# Shaping a nanobody against LA_2151

The target is uncharacterized protein LA_2151 from Leptospira interrogans serogroup Icterohaemorrhagiae serovar Lai.

Target sequence: MKAGVAPNGRPYQVLIAENSRFQAKQLAQILESEGYQVIGFAENGKELVKLYDEHRLVDLITLDLNLPVMDGYATFFEIKGKGVLPRIVIVSEENTPAVLKNLIDEGAMDYIPKPIKREKILEKVNAAIKKVPKV

Starting nanobody, numbered sequentially along the chain: EVQLVESGGGVVQPGGSLRLSCAASGFDIKYYLMSWVRQAPGKGPEWVSSIGSGRPLMLYADSVKGRFTISRDNSKNTLYLQMNSLRPEDTALYYCARDSPSAKRLRSKYSSQGTLVTVSS

Folding the sequences together gives this model.
């Protein structure tokens, strides 16, 4: 059974927040190949907040830290402030230990470094979907 | 156009204080993680402090905890670093940056030129 499909046969739903349309499509294709259902794309932090308000039951969000209008750090805490925190996996070029640790301590599931690699994306996302969302 | 302009450097005796400012234009600092970075003579860049948006999340390098305080004034679109109990090893070029800081790679496009802080007797 593909990792992106729940035991009852339902595809896990994913939102992608990524400024680059090319990288967003690349990430979506990788996730869909494992049975995940990408239900929306946000090119900036404010768009993601709006999509999340429309899709509160989403199973997982991939969140780039380098977003225009409102960055991924600010976006994470805006979503966290709405109550139950969904599964969020951080995607970033930056490997800043203190910032990444803070996000993990505040409830992010994991972190994927850029450049996007299929094996690393699936390792981290498949692990995250098995965890219970934090409150 | 995104711009960051810092000020407030100078010469100070050990144990003294300085306040650095970083004025931003072209974006709202309240929507971004903002950072201070320093580079001592002959050394690589060292992350000093970051301030997050939405909540008062303030992060500090171990070397400055308890002595430095990061803050911002959103109405002036300005980032600050209050540096107390200064030591000779704090001597460095200090600059501010927008975005997630990396000690190995700073985003020079979104960073200021730097202001020199010299701590000496």
């Amino acid at each position: 059974m593909k990792a992106g499909v729940a035991p009852n046969g339902r595809p896990y739903q994913v939102l992608i927040a990524e400024n680059s349309r090319f990288q967003a499509k690349q990430l979506a294709q990788i996730l869909e190949s494992e049975g995940y259902q990408v239900i929306g794309f946000a090119e900036n932090g404010k768009e993601l907040v709006k999509l999340y308000d429309e899709h509160r039951l989403v199973d997982l969000i991939t969140l780039d830290l380098n977003l225009p209008v409102m960055d991924g750090y600010a976006t994470f805490f805006e979503i966290k402030g709405k109550g139950v925190l969904p599964r969020i996996v951080i995607v970033s070029e930056e490997n800043t230990p203190a910032v990444l640790k803070n996000l993990i301590d505040e409830g992010a599931m994991d972190y994927i470094p850029k450049p996007i690699k299929r094996e690393k994306i699936l390792e981290k996302v498949n692990a995250a979907i098995k965890k219970v969302p934090k409150v | 156009e995104v711009q960051l302009v810092e000020s407030g450097g100078g010469v100070v005796q050990p144990g003294g204080s300085l306040r650095l400012s970083c004025a931003a234009s072209g974006f709202d600092i309240k929507y971004y993680l903002m950072s201070w970075v320093r580079q001592a003579p002959g050394k690589g860049p060292e992350w000093v402090s970051s301030i997050g948006s939405g909540r008062p999340l303030m992060l500090y390098a171990d070397s400055v905890k308890g002595r430095f305080t990061i803050s911002r004034d959103n109405s002036k679109n300005t980032l600050y670093l209050q540096m107390n109990s200064l030591r000779p090893e704090d001597t460095a070029l200090y600059y501010c940056a927008r975005d997630s800081p990396s000690a190995k790679r700073l985003r020079s496009k979104y960073s200021s030129q730097g202001t020199l802080v010299t701590v000496s007797s």

Every structure and outcome here is a computed prediction, and nothing has been measured.

## CDR2 and CDR3 at the target's helices and loops

Is G54A/P101H predicted to favour binding or disfavour it? Neither, it seems, so the starting design remains the current lead. In the binder's CDR2 loop, A54 adds a methyl group against target F77, where glycine had no lasting contact. In CDR3, H101 trades proline's backbone hydrogen bond to target T96 for hydrogen bonds to target N66 and E93. New contacts do not always add up to a gain.

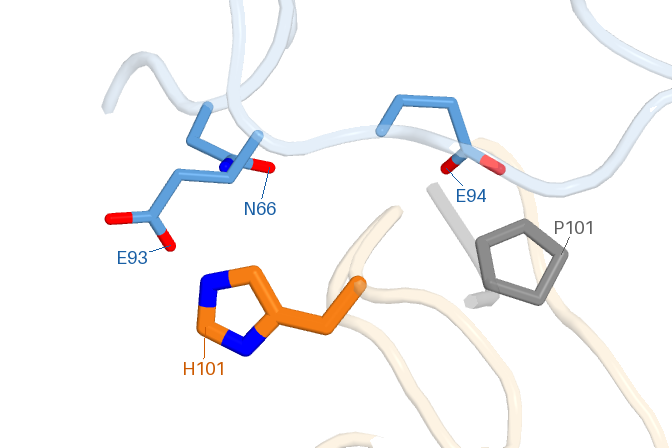
P101H near target N66, E93 and E94, with the old binder laid onto the new pose, the old side chain gray, the new one orange and target residues blue. These views use one predicted model apiece and draw its polar contacts as dashes; a bond that most other predictions lack is treated as absent in the text.

Relative to the current lead, is G52L/P101H modelled as a tighter or a looser binder? Tighter, and both mutations are kept. Binder G52 only grazed target Y73, whereas leucine rests against target Y73 and V99. The pose shifts: H101 gives up proline's bond to target T96, lies against target L65 and E94, and hydrogen-bonds to N66, D71 and E94. Binder S53 also gains bonds to target D71 and A74. Covering the hydrophobic patch plausibly helps, though leucine may need the histidine to do so.

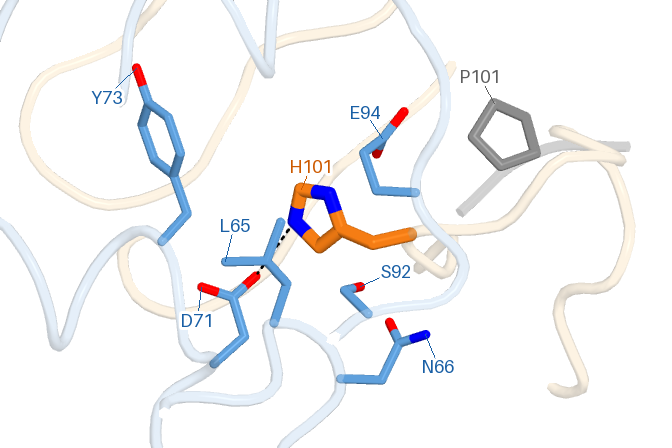
P101H among target L65, N66, D71 and E94, with the old binder laid onto the new pose.

Would G54A/A103R be expected to bind better or worse than the current lead? Better, and it becomes the current lead. Binder A54 settles against A74 and F77 on a target helix, where glycine only brushed A74. Binder R103 reaches toward target P113 and K114 but, like alanine, makes only glancing contacts. The added nonpolar packing is the more visible explanation, although neither mutation is tested alone.

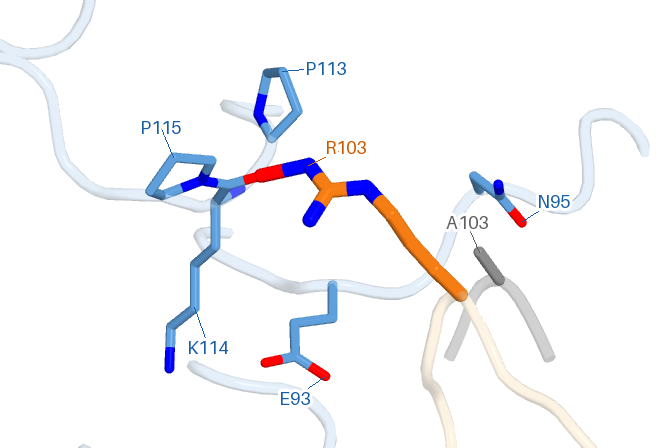
A103R beside target E93, N95, P113 and K114.

## Around binder positions 32 and 102

With Y32L/S102N, is predicted binding increased, decreased or unchanged? Essentially unchanged, and the pair is set aside. In CDR1, binder Y32 lies against target V69 and hydrogen-bonds to its backbone, while leucine, with no ring or hydroxyl, only skims that loop. Binder N102, like the serine before it, hardly engages the target. The contacts do not explain why the loss at position 32 costs so little.

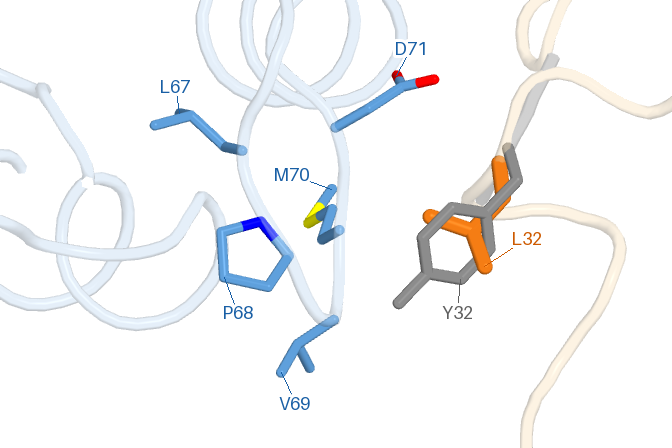
Y32L along the target loop from L67 to D71.

Is the M58T/S102N variant predicted to bind more strongly? No, it appears comparable, and the current lead stays. Binder position 58 has no lasting target contact with either side chain. The longer amide of binder N102 touches and hydrogen-bonds to target E93, which serine scarcely reached. Binder R55 loses its salt bridge to target E106, however, so gains and losses may cancel.

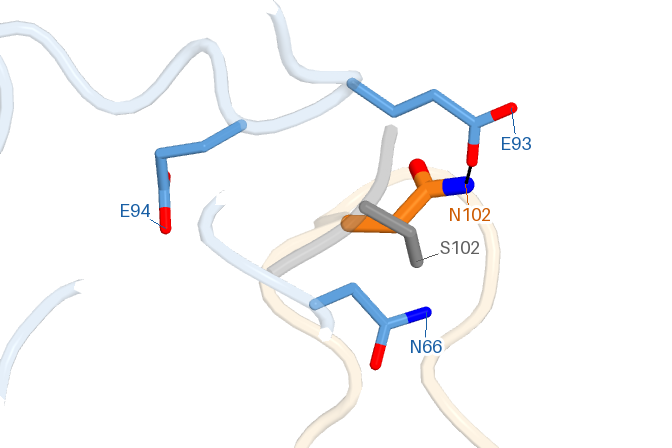
S102N near target N66, E93 and E94.

Is the modelled interaction likely to be reinforced by D28E/K30R/L33Q/S102N? Yes, slightly, and all four mutations are carried forward. Binder E28 and R30 make no stable target contact, and Q33 keeps the backbone hydrogen bond that leucine made to target D71. Binder N102 now bonds to target N95, while its neighbour R103 comes to rest on target T96. A better fit along that polar loop could contribute, but no single mutation can take the credit.

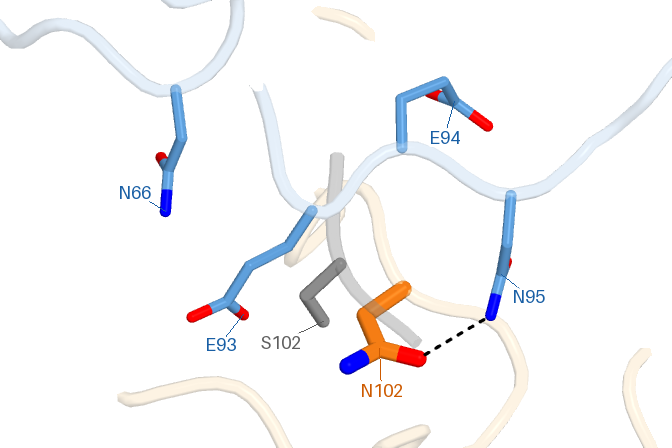
S102N near target N66, E93, E94 and N95.

## CDR2 and the target's Y73–F77 face

Should S53H/R55W favour or disfavour computed binding? It disfavours it strongly and is dropped. Binder S53 hydrogen-bonds to target D71 and the backbone of A74, whereas the bulkier histidine merely leans on A74. Binder R55 lies against target F77 and pairs with E106, but tryptophan does neither and only brushes target Y73 and N102. Larger rings seem a poor exchange for these well-placed polar groups, though either mutation could dominate.

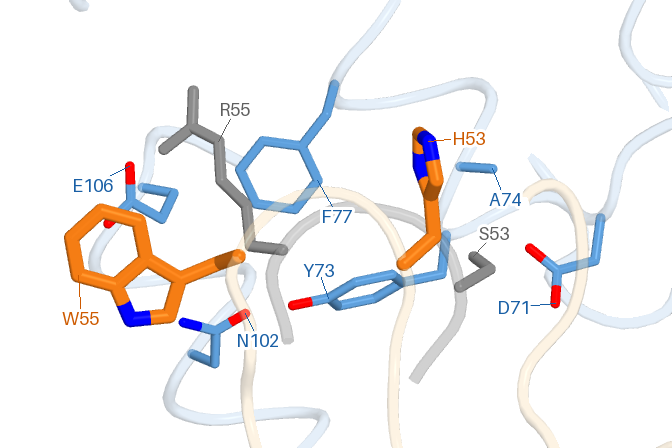
S53H/R55W with target D71, Y73, A74, F77, N102 and E106.

Is L52M/R103Y predicted to be a tighter or a looser binder than the current lead? Looser, so it is not kept. Binder M52 covers the same target residues as leucine, Y73 and V99. The clearer change is at binder position 103, where arginine's hydrogen bonds to target N95 and T96 give way to a tyrosine resting on target E93. Losing those polar links is a plausible cause, but the more flexible methionine may also carry a cost.

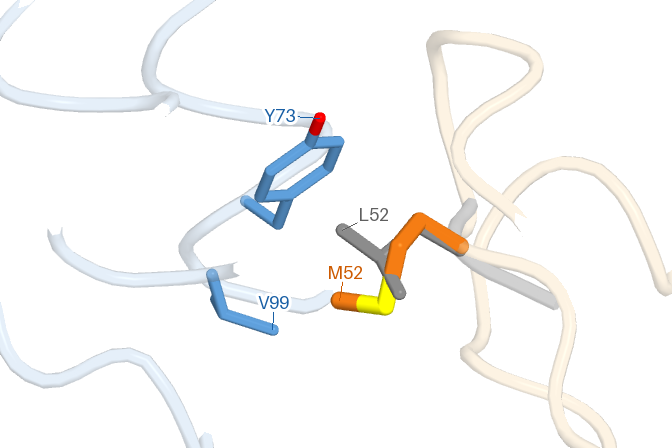
L52M beside target Y73 and V99.

Would the P56D/M58T variant be expected to bind better or worse? Better, and it takes over as the current lead. Neither binder position holds a steady contact with the target before or after, so the contacts offer no explanation. Replacing proline frees the backbone and might let CDR2 settle more comfortably. M58T appeared earlier in a neutral pair, but that does not isolate P56D as the cause.

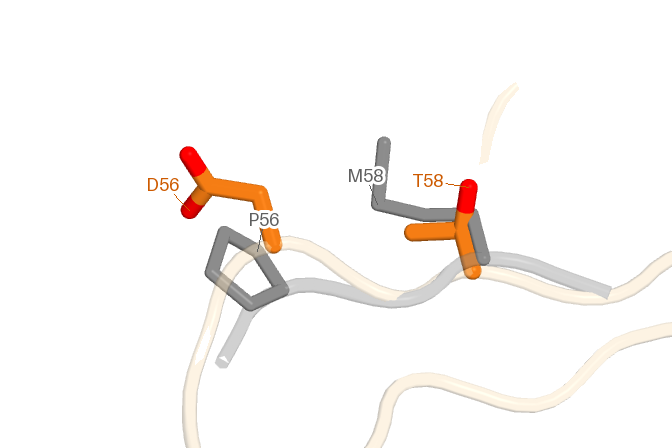
P56D/M58T, with no target residue close enough to be drawn.

## CDR3 and the target loops around N66 and E94

Does R107L leave computed binding increased, decreased or unchanged? About unchanged, and arginine stays. Neither side chain at this binder position makes lasting contact with the target. Nearby, binder R105 loses its salt bridge to target E93 without evident penalty, which suggests that this charge pair is dispensable.

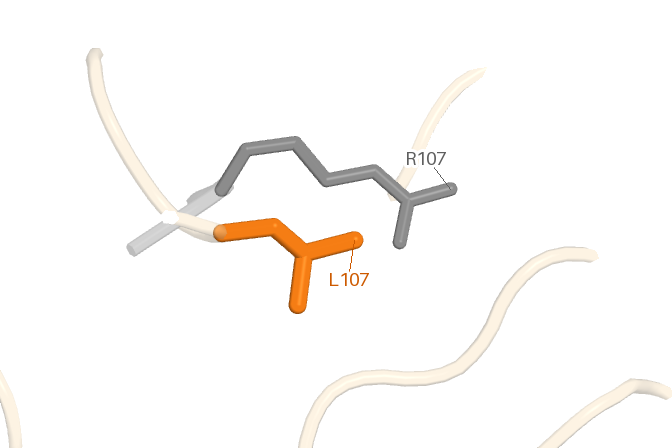
R107L, with no target residue near enough to show.

Is R103A/R105S predicted to bind the target more strongly? No, it appears to bind more weakly, and both arginines stay. Binder A103 makes a backbone hydrogen bond to target E93 in place of arginine's links to target N95 and T96. Binder S105 loses the salt bridge to target E93. Since that bridge seemed dispensable in the previous trial, suspicion falls on position 103, or on the combined loss of positive charge beside an acidic loop.

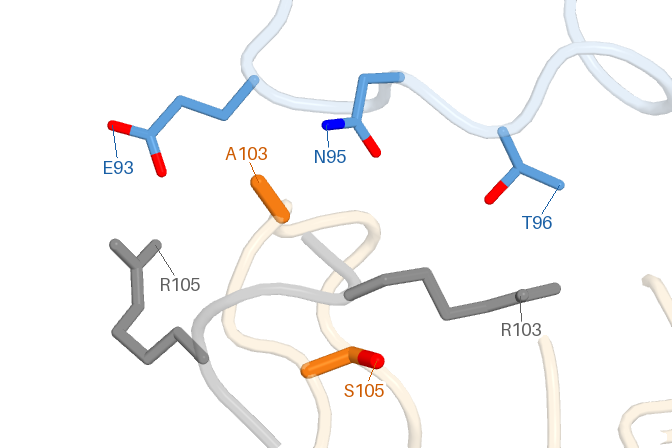
R103A/R105S with target E93, N95 and T96.

Is L57F/H101P expected to reinforce the interaction? No, it is expected to undermine it severely, and the current lead stands. Binder F57 rests on target N102, as leucine did. Binder P101 still touches target N66 and E94, but loses histidine's contact with target L65 and its hydrogen bonds to E94. Proline has neither a backbone NH nor a polar side chain, which makes it the likelier source of the damage.

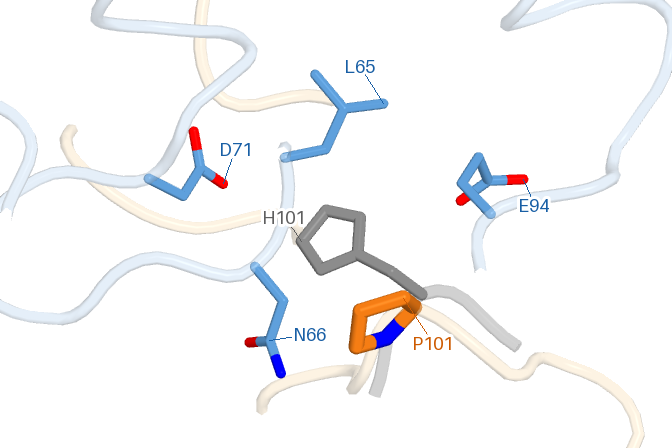
H101P among target L65, N66, D71 and E94.

Does Y32L on its own favour or disfavour predicted binding? Neither, apparently, and tyrosine is retained. This CDR1 mutation gives up contact with target P68 and V69, including the hydrogen bond to the V69 backbone, and leucine leans on target D71 instead. With the mutation isolated, the tyrosine's contacts look replaceable.

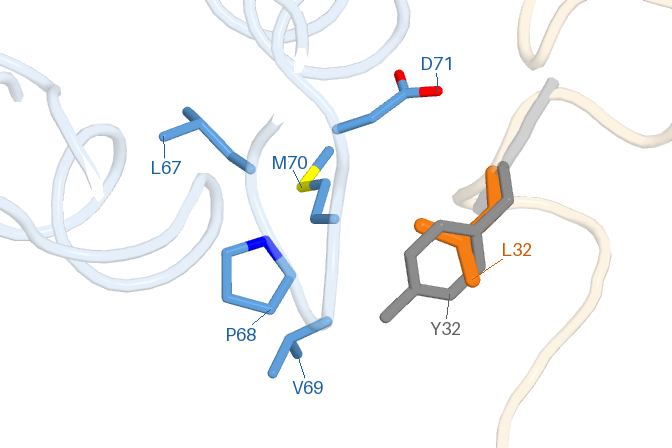
Y32L beside target P68, V69, M70 and D71.

Compared with the current lead, is L59I/R103S modelled as tighter or looser? Looser, and it is discarded. Binder I59, like leucine, only grazes target T96, A98 and V99. Binder S103 still hydrogen-bonds to target N95 and T96, so the local contacts do not readily explain the decline. Arginine's charge or length may matter, as may the salt bridges lost by binder R55 and R105, and an effect of isoleucine cannot be excluded.

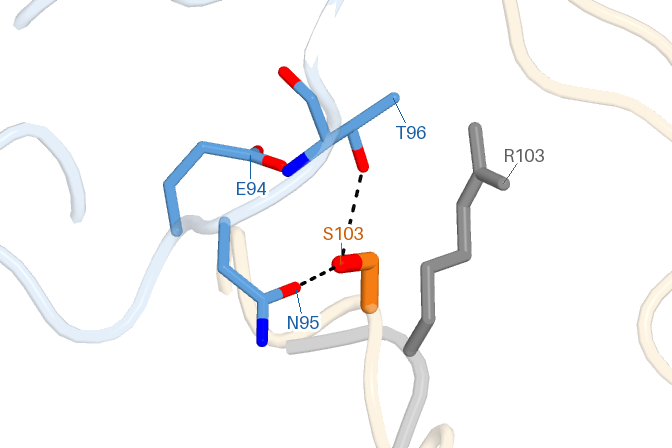
R103S next to target E94, N95 and T96.

Would L52Y/H101E be predicted to bind better or worse than the current lead? Far worse, and neither mutation is kept. Binder Y52 preserves leucine's contacts with target Y73 and V99. Binder E101 bonds to target N66, but loses histidine's bonds to target E94 and brings a negative charge close to target D64 and E93. Repulsion is a likely reason, although the bulk of tyrosine could add to the penalty.

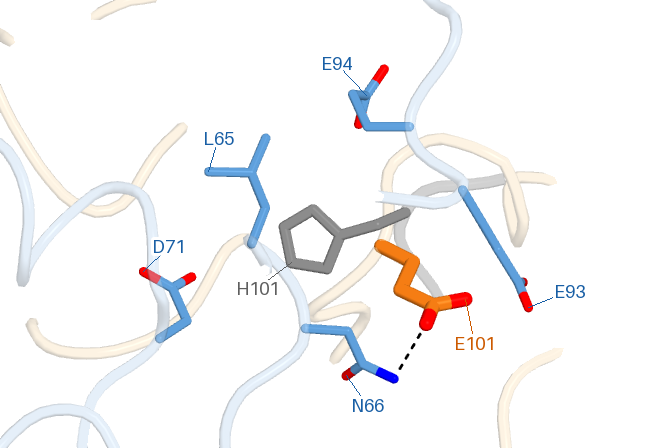
H101E among target L65, N66, D71, E93 and E94.

## CDR1 and the target's L67–D71 stretch

Is predicted binding increased, decreased or unchanged by Q33T? Slightly increased, and the variant becomes the current lead. Binder T33 keeps glutamine's backbone hydrogen bond to target D71 and adds one from its side chain. Binder H101 also bonds to D71 again. Threonine holds a hydroxyl close to the backbone, which probably suits a carboxylate already bound there.

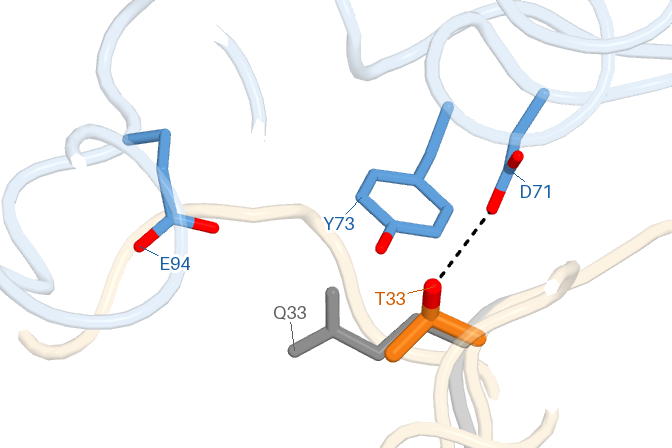
Q33T with target D71, Y73 and E94.

Is the I29L/Y32L variant expected to bind more strongly? No, it appears comparable and is not adopted. Binder position 29 has no steady target contact either way, and L32 again forfeits tyrosine's hold on target P68 and V69. Elsewhere, binder E28 pairs with target K46, and binder R98 hydrogen-bonds to target N66 and the L67 backbone, which may compensate.

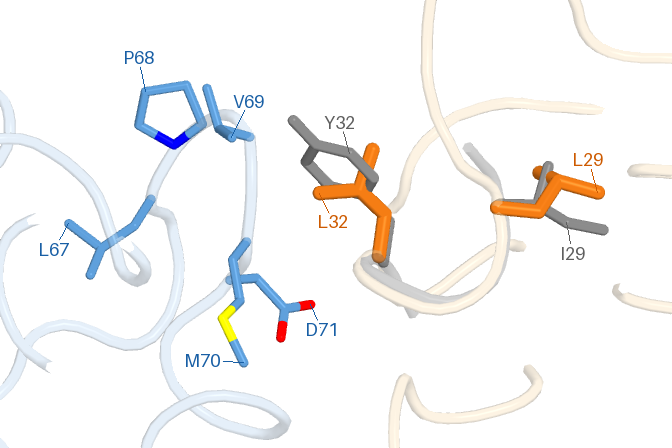
I29L/Y32L with the target loop from L67 to D71.

## The whole interface

The best design overall comes from the Q33T trial and is predicted to bind far better than the start, with a confidently modelled interface. It carries D28E/K30R/L33T/G52L/G54A/P56D/M58T/P101H/S102N/A103R.

Final sequence: EVQLVESGGGVVQPGGSLRLSCAASGFEIRYYTMSWVRQAPGKGPEWVSSILSARDLTLYADSVKGRFTISRDNSKNTLYLQMNSLRPEDTALYYCARDSHNRKRLRSKYSSQGTLVTVSS

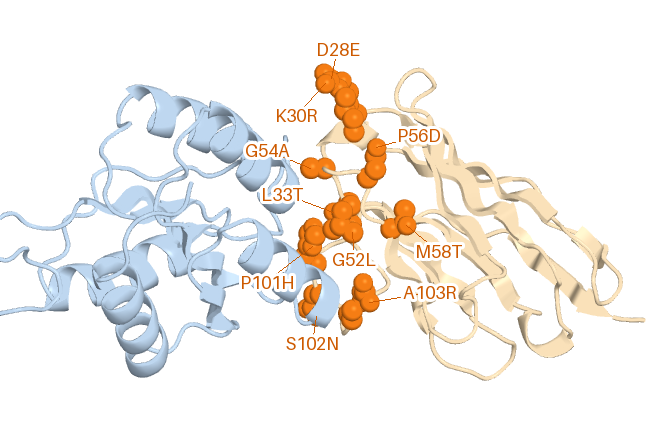
The whole final complex, with the target pale blue, the binder pale orange and side chains that differ from the start as orange spheres.

The predictions favour a binder that covers the target's hydrophobic Y73, F77 and V99 with leucine at position 52, a small alanine at 54 and the long side chain of R55. They also favour small hydrogen-bond donors around target D71, supplied by binder T33 and S53. Binder Y31 contacts target K46, M70 and D71 but is never varied, while position 32 accepts tyrosine or leucine. The binder's D56/T58 pair helps without steady target contact.

Along the target's acidic E93–T96 loop, the favoured binder residues are a hydrogen-bonding histidine at 101 and a long, positive arginine at 103, with serine or asparagine between them. Most of this evidence comes from combined mutations. With that caution, the predictions argue against proline or a negative charge at 101, against replacing R103, and against bulky rings at 53 and 55 together.